# Editing a nanobody against a DUF433 domain-containing protein

Target, a DUF433 domain-containing protein from Poribacteria bacterium: MKKSMNKVNKMPKRTYKRVNLGKYIVADPYICHGKPTFKGTRKMVHCLIEAFESGFSIDELVDEAELPRAAIVEAIELAAKAVKKYYSVPYPKPKPIEEVIKEEAASSGGVTAGDKG

Starting nanobody, numbered sequentially along the chain: QVQLQESGGGLVQAGGSLRLSCAASGRLLFVQAMGWFRQAPGKEREFVATVDWKRGSTVYADFVKGRFTLSRDNAKNMVYLQMNSLKPEDTAVYYCGAGFDDELNVDEDYYDYWGQGTQVTVSS

Predicted structure:
Amino acid sequence: MKKSMNKVNKMPKRTYKRVNLGKYIVADPYICHGKPTFKGTRKMVHCLIEAFESGFSIDELVDEAELPRAAIVEAIELAAKAVKKYYSVPYPKPKPIEEVIKEEAASSGGVTAGDKG
Amino acid sequence: QVQLQESGGGLVQAGGSLRLSCAASGRLLFVQAMGWFRQAPGKEREFVATVDWKRGSTVYADFVKGRFTLSRDNAKNMVYLQMNSLKPEDTAVYYCGAGFDDELNVDEDYYDYWGQGTQVTVSS
């Protein structure tokens, strides 16, 4: 790391922003080309997620990855958020529950609103 | 922890061939790249070749292009460096490195674990 910086005659002021993704996970532009990693390591989060496809349990991953269980849980939560964010499609909004209840009360009563309006 | 053990070095005449092996063991879950570097006496360690562990793509230093072939055996957690047409200038200690970044890199600072090295000596 240190030797690469000498080559560029001090980094340009263009900011490469580190993004904090949770208690245990960060995307740092100077670590693993900015891919999410576990803080203090070069262990990429997507490698850990792929291990579940290979049949690892969470308990096995605690040992194999040498990470706290909470870090593994955070990685799963982050992956779930990413799935929702990237793959949701437009949809008709459901009515708020309060609006549904209000409409049902008005409809069943007919007479309560006095229908004067 | 990742442990790397090189083997296959030795003395060979110019024009000859050697095959270096690197065996990886330990906690390999995050290893994404394995590569070879070398260091001649009085010189800095220099990049030789690296392979993307998952995709199999390789990068070679210009000075070894066409003479060396890097290959991998994921089932055995091994990489191999086939070195042909060896020259006296190839004399060095050859080190195997393992890195966690899946972008192939020629900079030794991107490799997280190293073996102890194996000596290659090419006589004229």

None of these binders was made or assayed; all structures and binding effects are predictions.

1. Editing nanobody Tyr110 to Gln, in CDR3, was computed to be favorable. Both residues hydrogen-bonded to target Arg42 through the backbone, so that link did not need the aromatic ring. Binder Leu29 also gained contact with target Ala51, but these changes did not clearly explain the benefit. The candidate became the current lead.

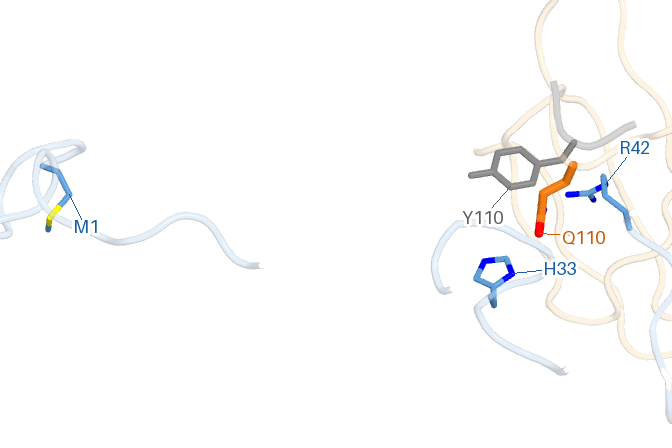
Tyr110 to Gln near target His33 and Arg42, with the old side chain gray, the new one orange and target residues blue. These views use one predicted model apiece and draw its polar contacts as dashes; some don't hold up in repeat predictions, and the text doesn't count them.

2. Phe30 to Gln, Asp102 to Met and Asp112 to Gln were together strongly disfavored by the calculation. No reliable binding arrangement emerged. In the current lead, Phe30 of CDR1 rested against target Lys43, Cys47, Leu48 and Ala65, while Asp102 and Asp112 of CDR3 formed salt bridges with target Lys35 and Arg42, respectively. Losing both hydrophobic packing and charge pairing probably caused the failure.

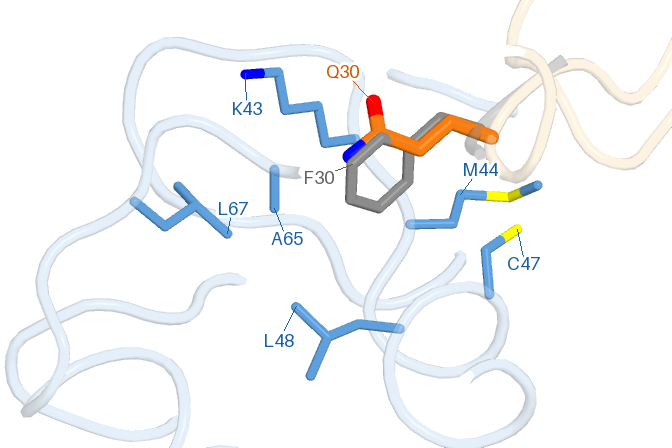
Phe30 to Gln, laid onto the earlier design's pose, with target Lys43, Cys47, Leu48 and Ala65.

3. A candidate with Arg27 to Ala, Asp102 to Asn and Gln110 to Asn was predicted to be damaging. Arg27 of CDR1 had formed salt bridges with target Asp63 and Glu66, whereas alanine only grazed that acidic patch. Neutral Asn102 gave up the salt bridge to target Lys35, and the shorter Asn110 lost the backbone bond to target Arg42. Any of these losses could have contributed.

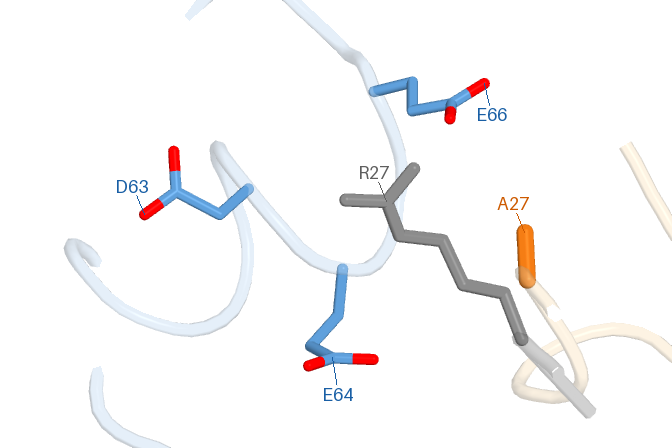
Arg27 to Ala beside target Asp63, Glu64 and Glu66.

4. Phe100 to Val, Asp101 to Trp and Glu103 to Tyr, all in CDR3, were computed to be highly unfavorable. The complex could not be modelled with confidence. Phe100 had lain against target Arg42 and Lys43, and Glu103 against target His33. Asp101 had touched target Cys32, hydrogen-bonded to His33 and paired with Lys35, a polar setting that a bulky, uncharged tryptophan would probably suit poorly.

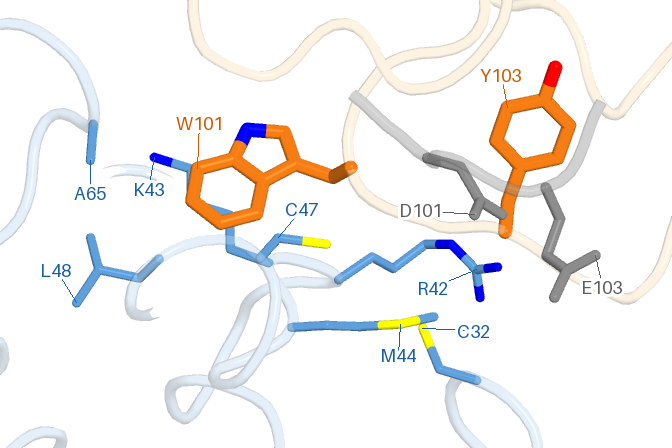
Asp101 to Trp and Glu103 to Tyr, with target residues including Cys32, Arg42, Lys43 and Met44.

5. The calculation strongly disfavored Arg27 to Ala combined with Phe100 to His and Asp101 to Trp. Again, no dependable pose was found. The edits removed the charges that paired with target Asp63, Glu66 and Lys35, and put a more polar ring beside target Arg42. Trp101 was common to this candidate and the previous one, making it a suspect, although it was never tried alone.

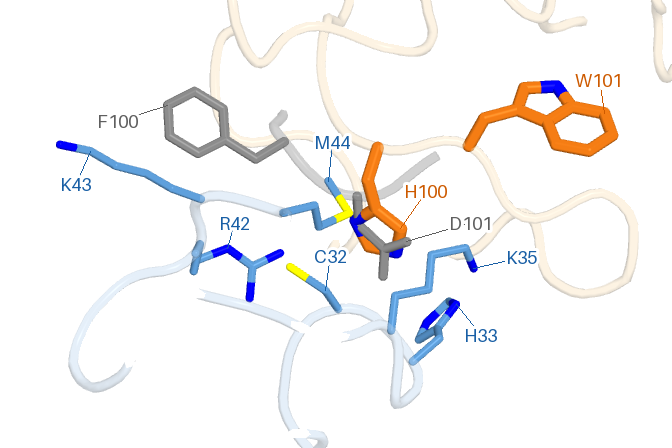
Phe100 to His and Asp101 to Trp, with target His33, Lys35, Arg42 and Lys43.

6. Asp101 to Ser, Asp109 to Asn and Gln110 to Glu were unfavorable as a set in the calculation. Glu110 kept the backbone bond to target Arg42 and added a salt bridge, while position 109 made no lasting contact before or after. Ser101, however, lost the hydrogen bond to target His33 and the salt bridge to Lys35. That loss seemed to outweigh the new charge pair.

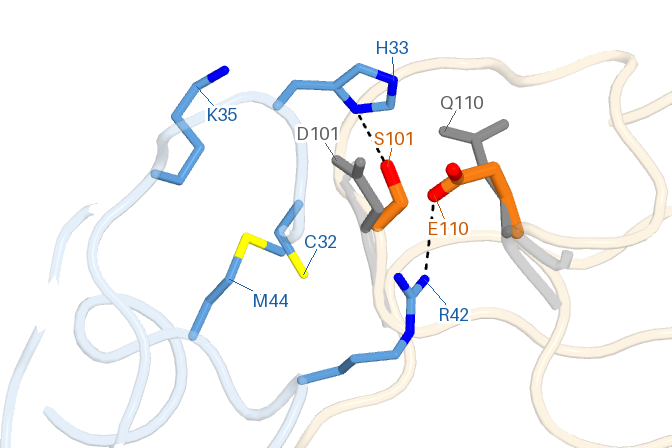
Asp101 to Ser and Gln110 to Glu, with target Cys32, His33, Lys35 and Arg42.

7. Glu108 to Leu, in CDR3, was predicted to be tolerated, with no clear gain. Neither side chain touched the target consistently, so the added hydrophobic surface apparently had nothing to pack against. The current lead was retained.

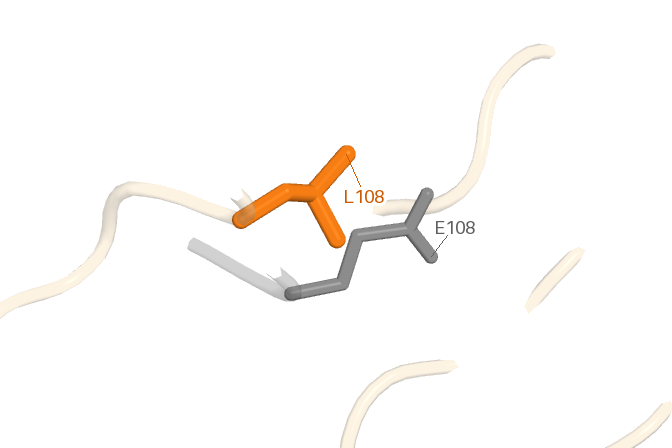
Glu108 to Leu, with no target residue close enough to be drawn.

8. For Arg55 to Thr, in CDR2, the computed effect was neutral, and the edit was not kept. This position also lacked a steady partner on the target. As in the preceding candidate, binder Leu29 lost contact with target Ala51 without evident cost, suggesting that this contact mattered little.

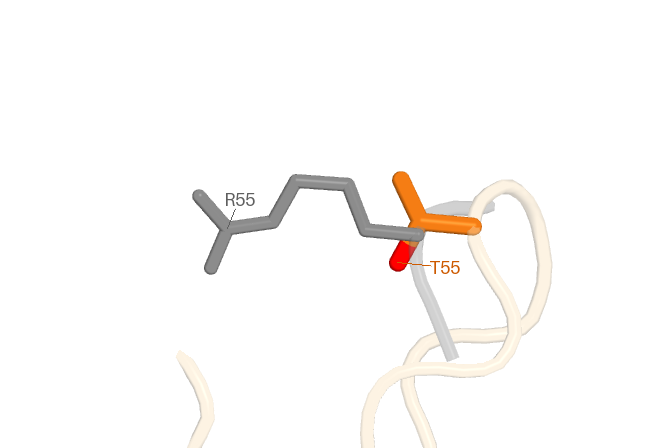
Arg55 to Thr, with no target residue near enough to be shown.

9. Asn105 to Glu, in CDR3, was predicted to be tolerated but brought no clear advantage. Asparagine had only brushed target His33, whereas the longer glutamate lay against it and formed a hydrogen bond. Binder Gln110 gained a further hydrogen bond to target Arg42. The added contacts were not enough to displace the current lead.

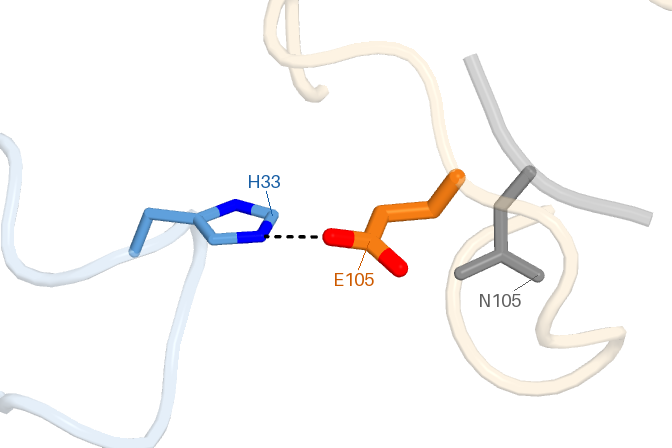
Asn105 to Glu beside target His33.

10. Together, Arg27 to Lys, Phe30 to Trp and Lys54 to Pro were computed to be about neutral. Lys27 kept the salt bridge to target Asp63, though not that to Glu66. Trp30 preserved the phenylalanine's contacts, reached target Phe38 and Leu67, and hydrogen-bonded to the backbone of Ala65. Pro54, in CDR2, gave up a salt bridge to target Glu50. Gains and losses may have cancelled, and the edits were not carried forward.

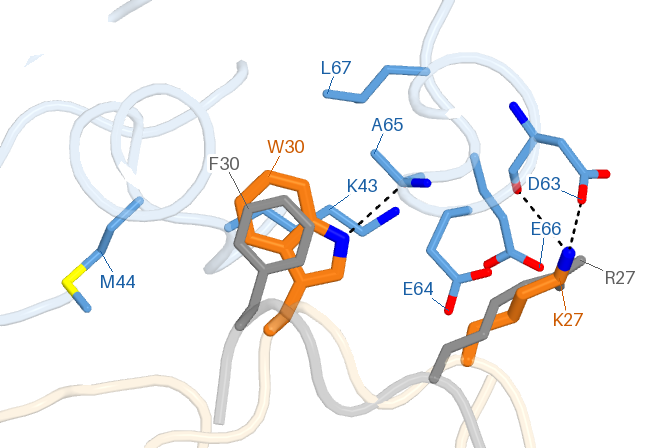
Phe30 to Trp and Arg27 to Lys, with target Asp63, Ala65, Glu66 and Leu67.

11. On its own, Arg27 to Asp was disfavored by the calculation. The salt bridges to target Asp63 and Glu66 disappeared, and a negative charge now sat close to Glu66. Attraction had presumably given way to repulsion, which supported keeping a basic residue here.

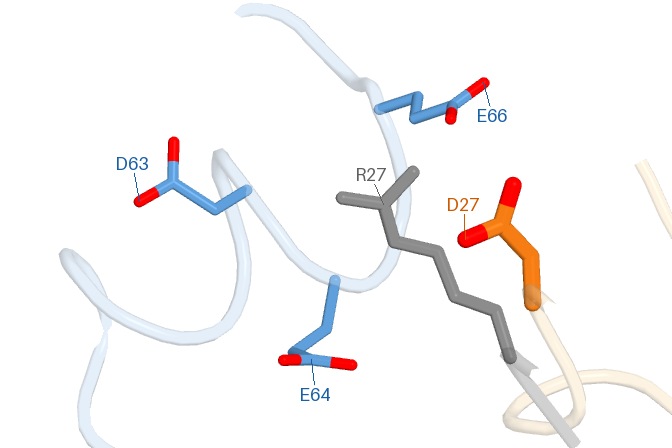
Arg27 to Asp beside target Asp63, Glu64 and Glu66.

12. Arg27 to Pro, Leu28 to Gln and Asp102 to Asn were jointly predicted to be damaging. Pro27 kept only a slight touch on target Glu64, and Gln28 lost the leucine's marginal contact with that residue. Asn102 hydrogen-bonded to target Lys35 in place of the salt bridge. Lost charge pairing at both sites was the likeliest explanation.

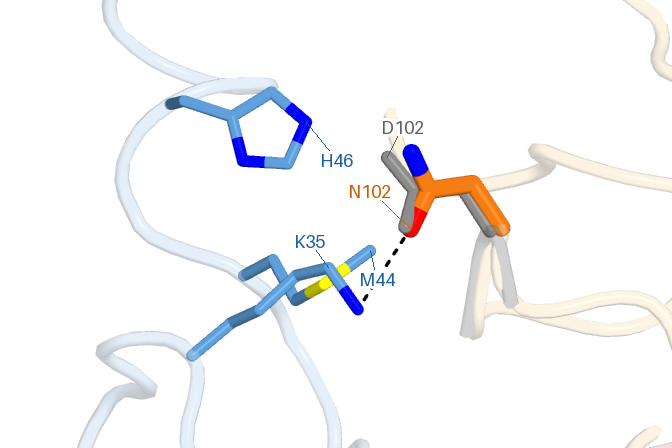
Asp102 to Asn, with target Lys35, Met44 and His46.

13. The combination of Trp53 to Leu, Phe100 to Leu and Asn105 to Glu was predicted to be advantageous. Position 53, in CDR2, had no steady target contact either way. Leu100 still packed against target Arg42 but no longer against Lys43. Glu105 again bonded to target His33, and binder Gln110 again gained its extra bond to Arg42. Because Glu105 alone had been neutral, the benefit probably involved one or both leucines, though the contacts did not show how. This candidate became the current lead.

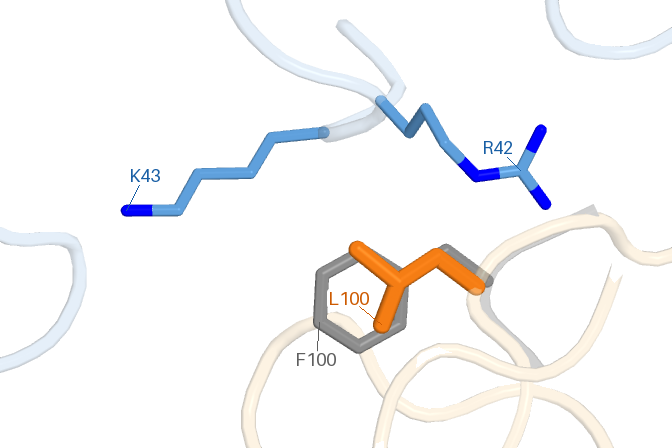
Phe100 to Leu beside target Arg42 and Lys43.

14. Phe30 to Glu, Gln32 to Trp and Asp112 to Glu were computed to be highly unfavorable. No credible docked structure resulted. A charge replaced the ring that had covered target Cys47, Leu48 and Ala65, and a bulky residue replaced the CDR1 glutamine that had fitted against target Met44 and Cys47. Either seemed more disruptive than lengthening the acid facing target Arg42.

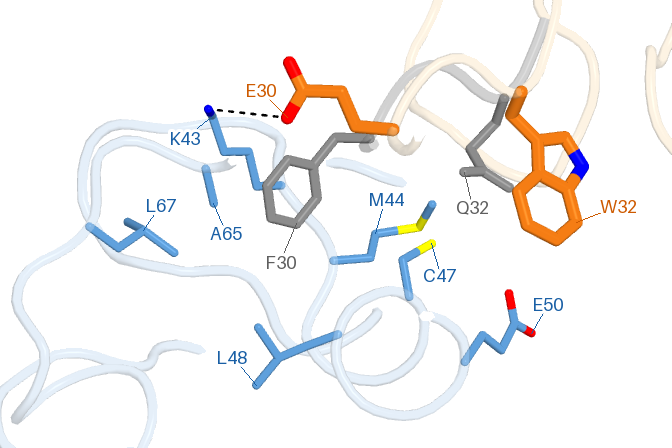
Phe30 to Glu and Gln32 to Trp, with target Met44, Cys47, Leu48 and Ala65.

15. Phe30 to Val, Asp109 to Arg and Asp112 to Glu were heavily disfavored by the calculation. The small valine still touched target Lys43 and Ala65 but no longer reached Cys47 or Leu48. Arg109 lost the hydrogen bond that Asp109 made to the backbone of target Ser4 in the current lead, and brought a positive charge near target Arg42. Glu112 kept its salt bridge to Arg42, but binder Gln110 lost its backbone bond there. Poorer packing and charge repulsion may both have contributed.

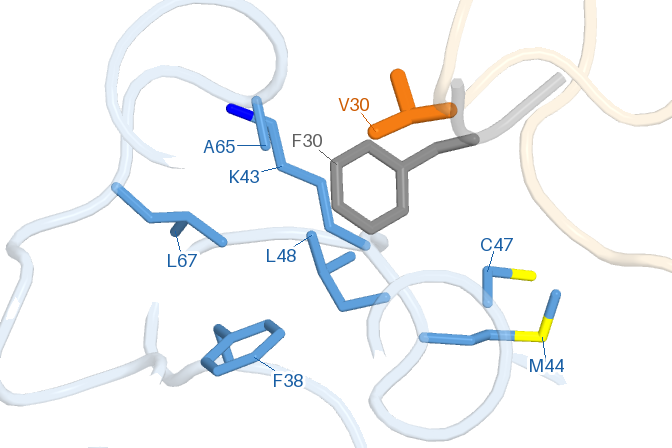
Phe30 to Val, with target Lys43, Cys47, Leu48 and Ala65.

16. Glu105 to Gln, Gln110 to Ile and Asp112 to Trp were predicted to be severely damaging. Gln105 preserved the contacts with target His33. Ile110, however, lost its hydrogen bonds to target Arg42, and Trp112 lay against that arginine without a salt bridge. The penalty therefore probably arose from stripping Arg42 of its polar partners.

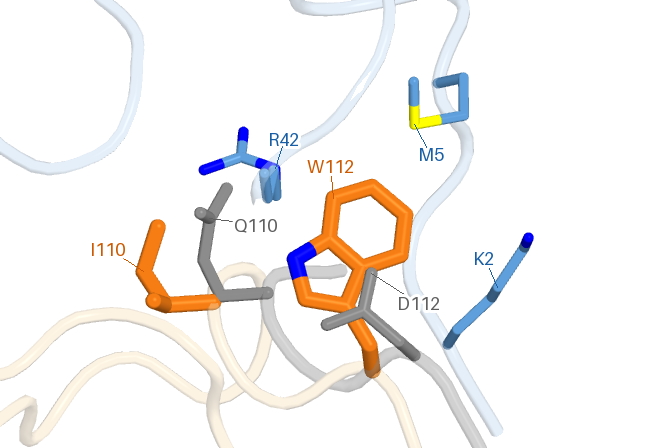
Asp112 to Trp and Gln110 to Ile, with target Lys2, Met5 and Arg42.

The best design overall was candidate 13, carrying Trp53 to Leu, Phe100 to Leu, Asn105 to Glu and Tyr110 to Gln. It was computed to be far more favorable than the starting nanobody, with moderate confidence in the modelled interface.

Final nanobody: QVQLQESGGGLVQAGGSLRLSCAASGRLLFVQAMGWFRQAPGKEREFVATVDLKRGSTVYADFVKGRFTLSRDNAKNMVYLQMNSLKPEDTAVYYCGAGLDDELEVDEDQYDYWGQGTQVTVSS

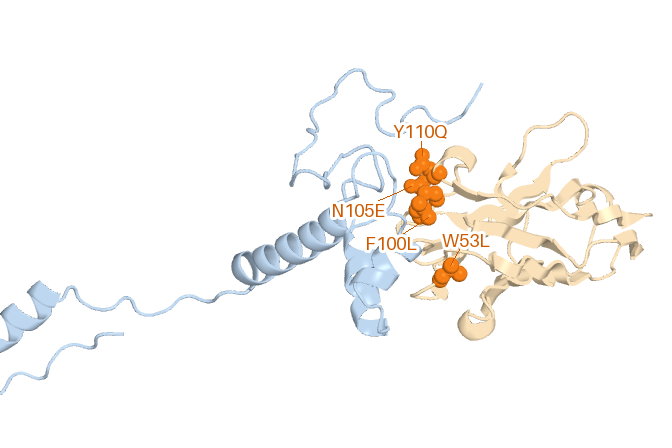
The final complex, with the target pale blue, the binder pale orange and side chains that differ from the start as orange spheres.

The predictions favored a binder that matched the target's charges on either side of a hydrophobic contact. In CDR1, this meant Arg or possibly Lys at position 27, facing target Asp63 and Glu66, and a large aromatic residue at position 30, covering target Cys47, Leu48 and Ala65. In CDR3, it meant acids at 101 and 102 for target Lys35, with Asp101 also bonding to His33. Target Arg42 was best served by Leu100, Gln110 and an acid at 112. Positions 55 and 108 tolerated the substitutions tried.

The calculations argued against an acid at 27, a small or polar residue at 30, bulk at 101, and loss of the polar partners of target Lys35 and Arg42. Of these warnings, only the first rested on an isolated edit; the others were inferred from combinations.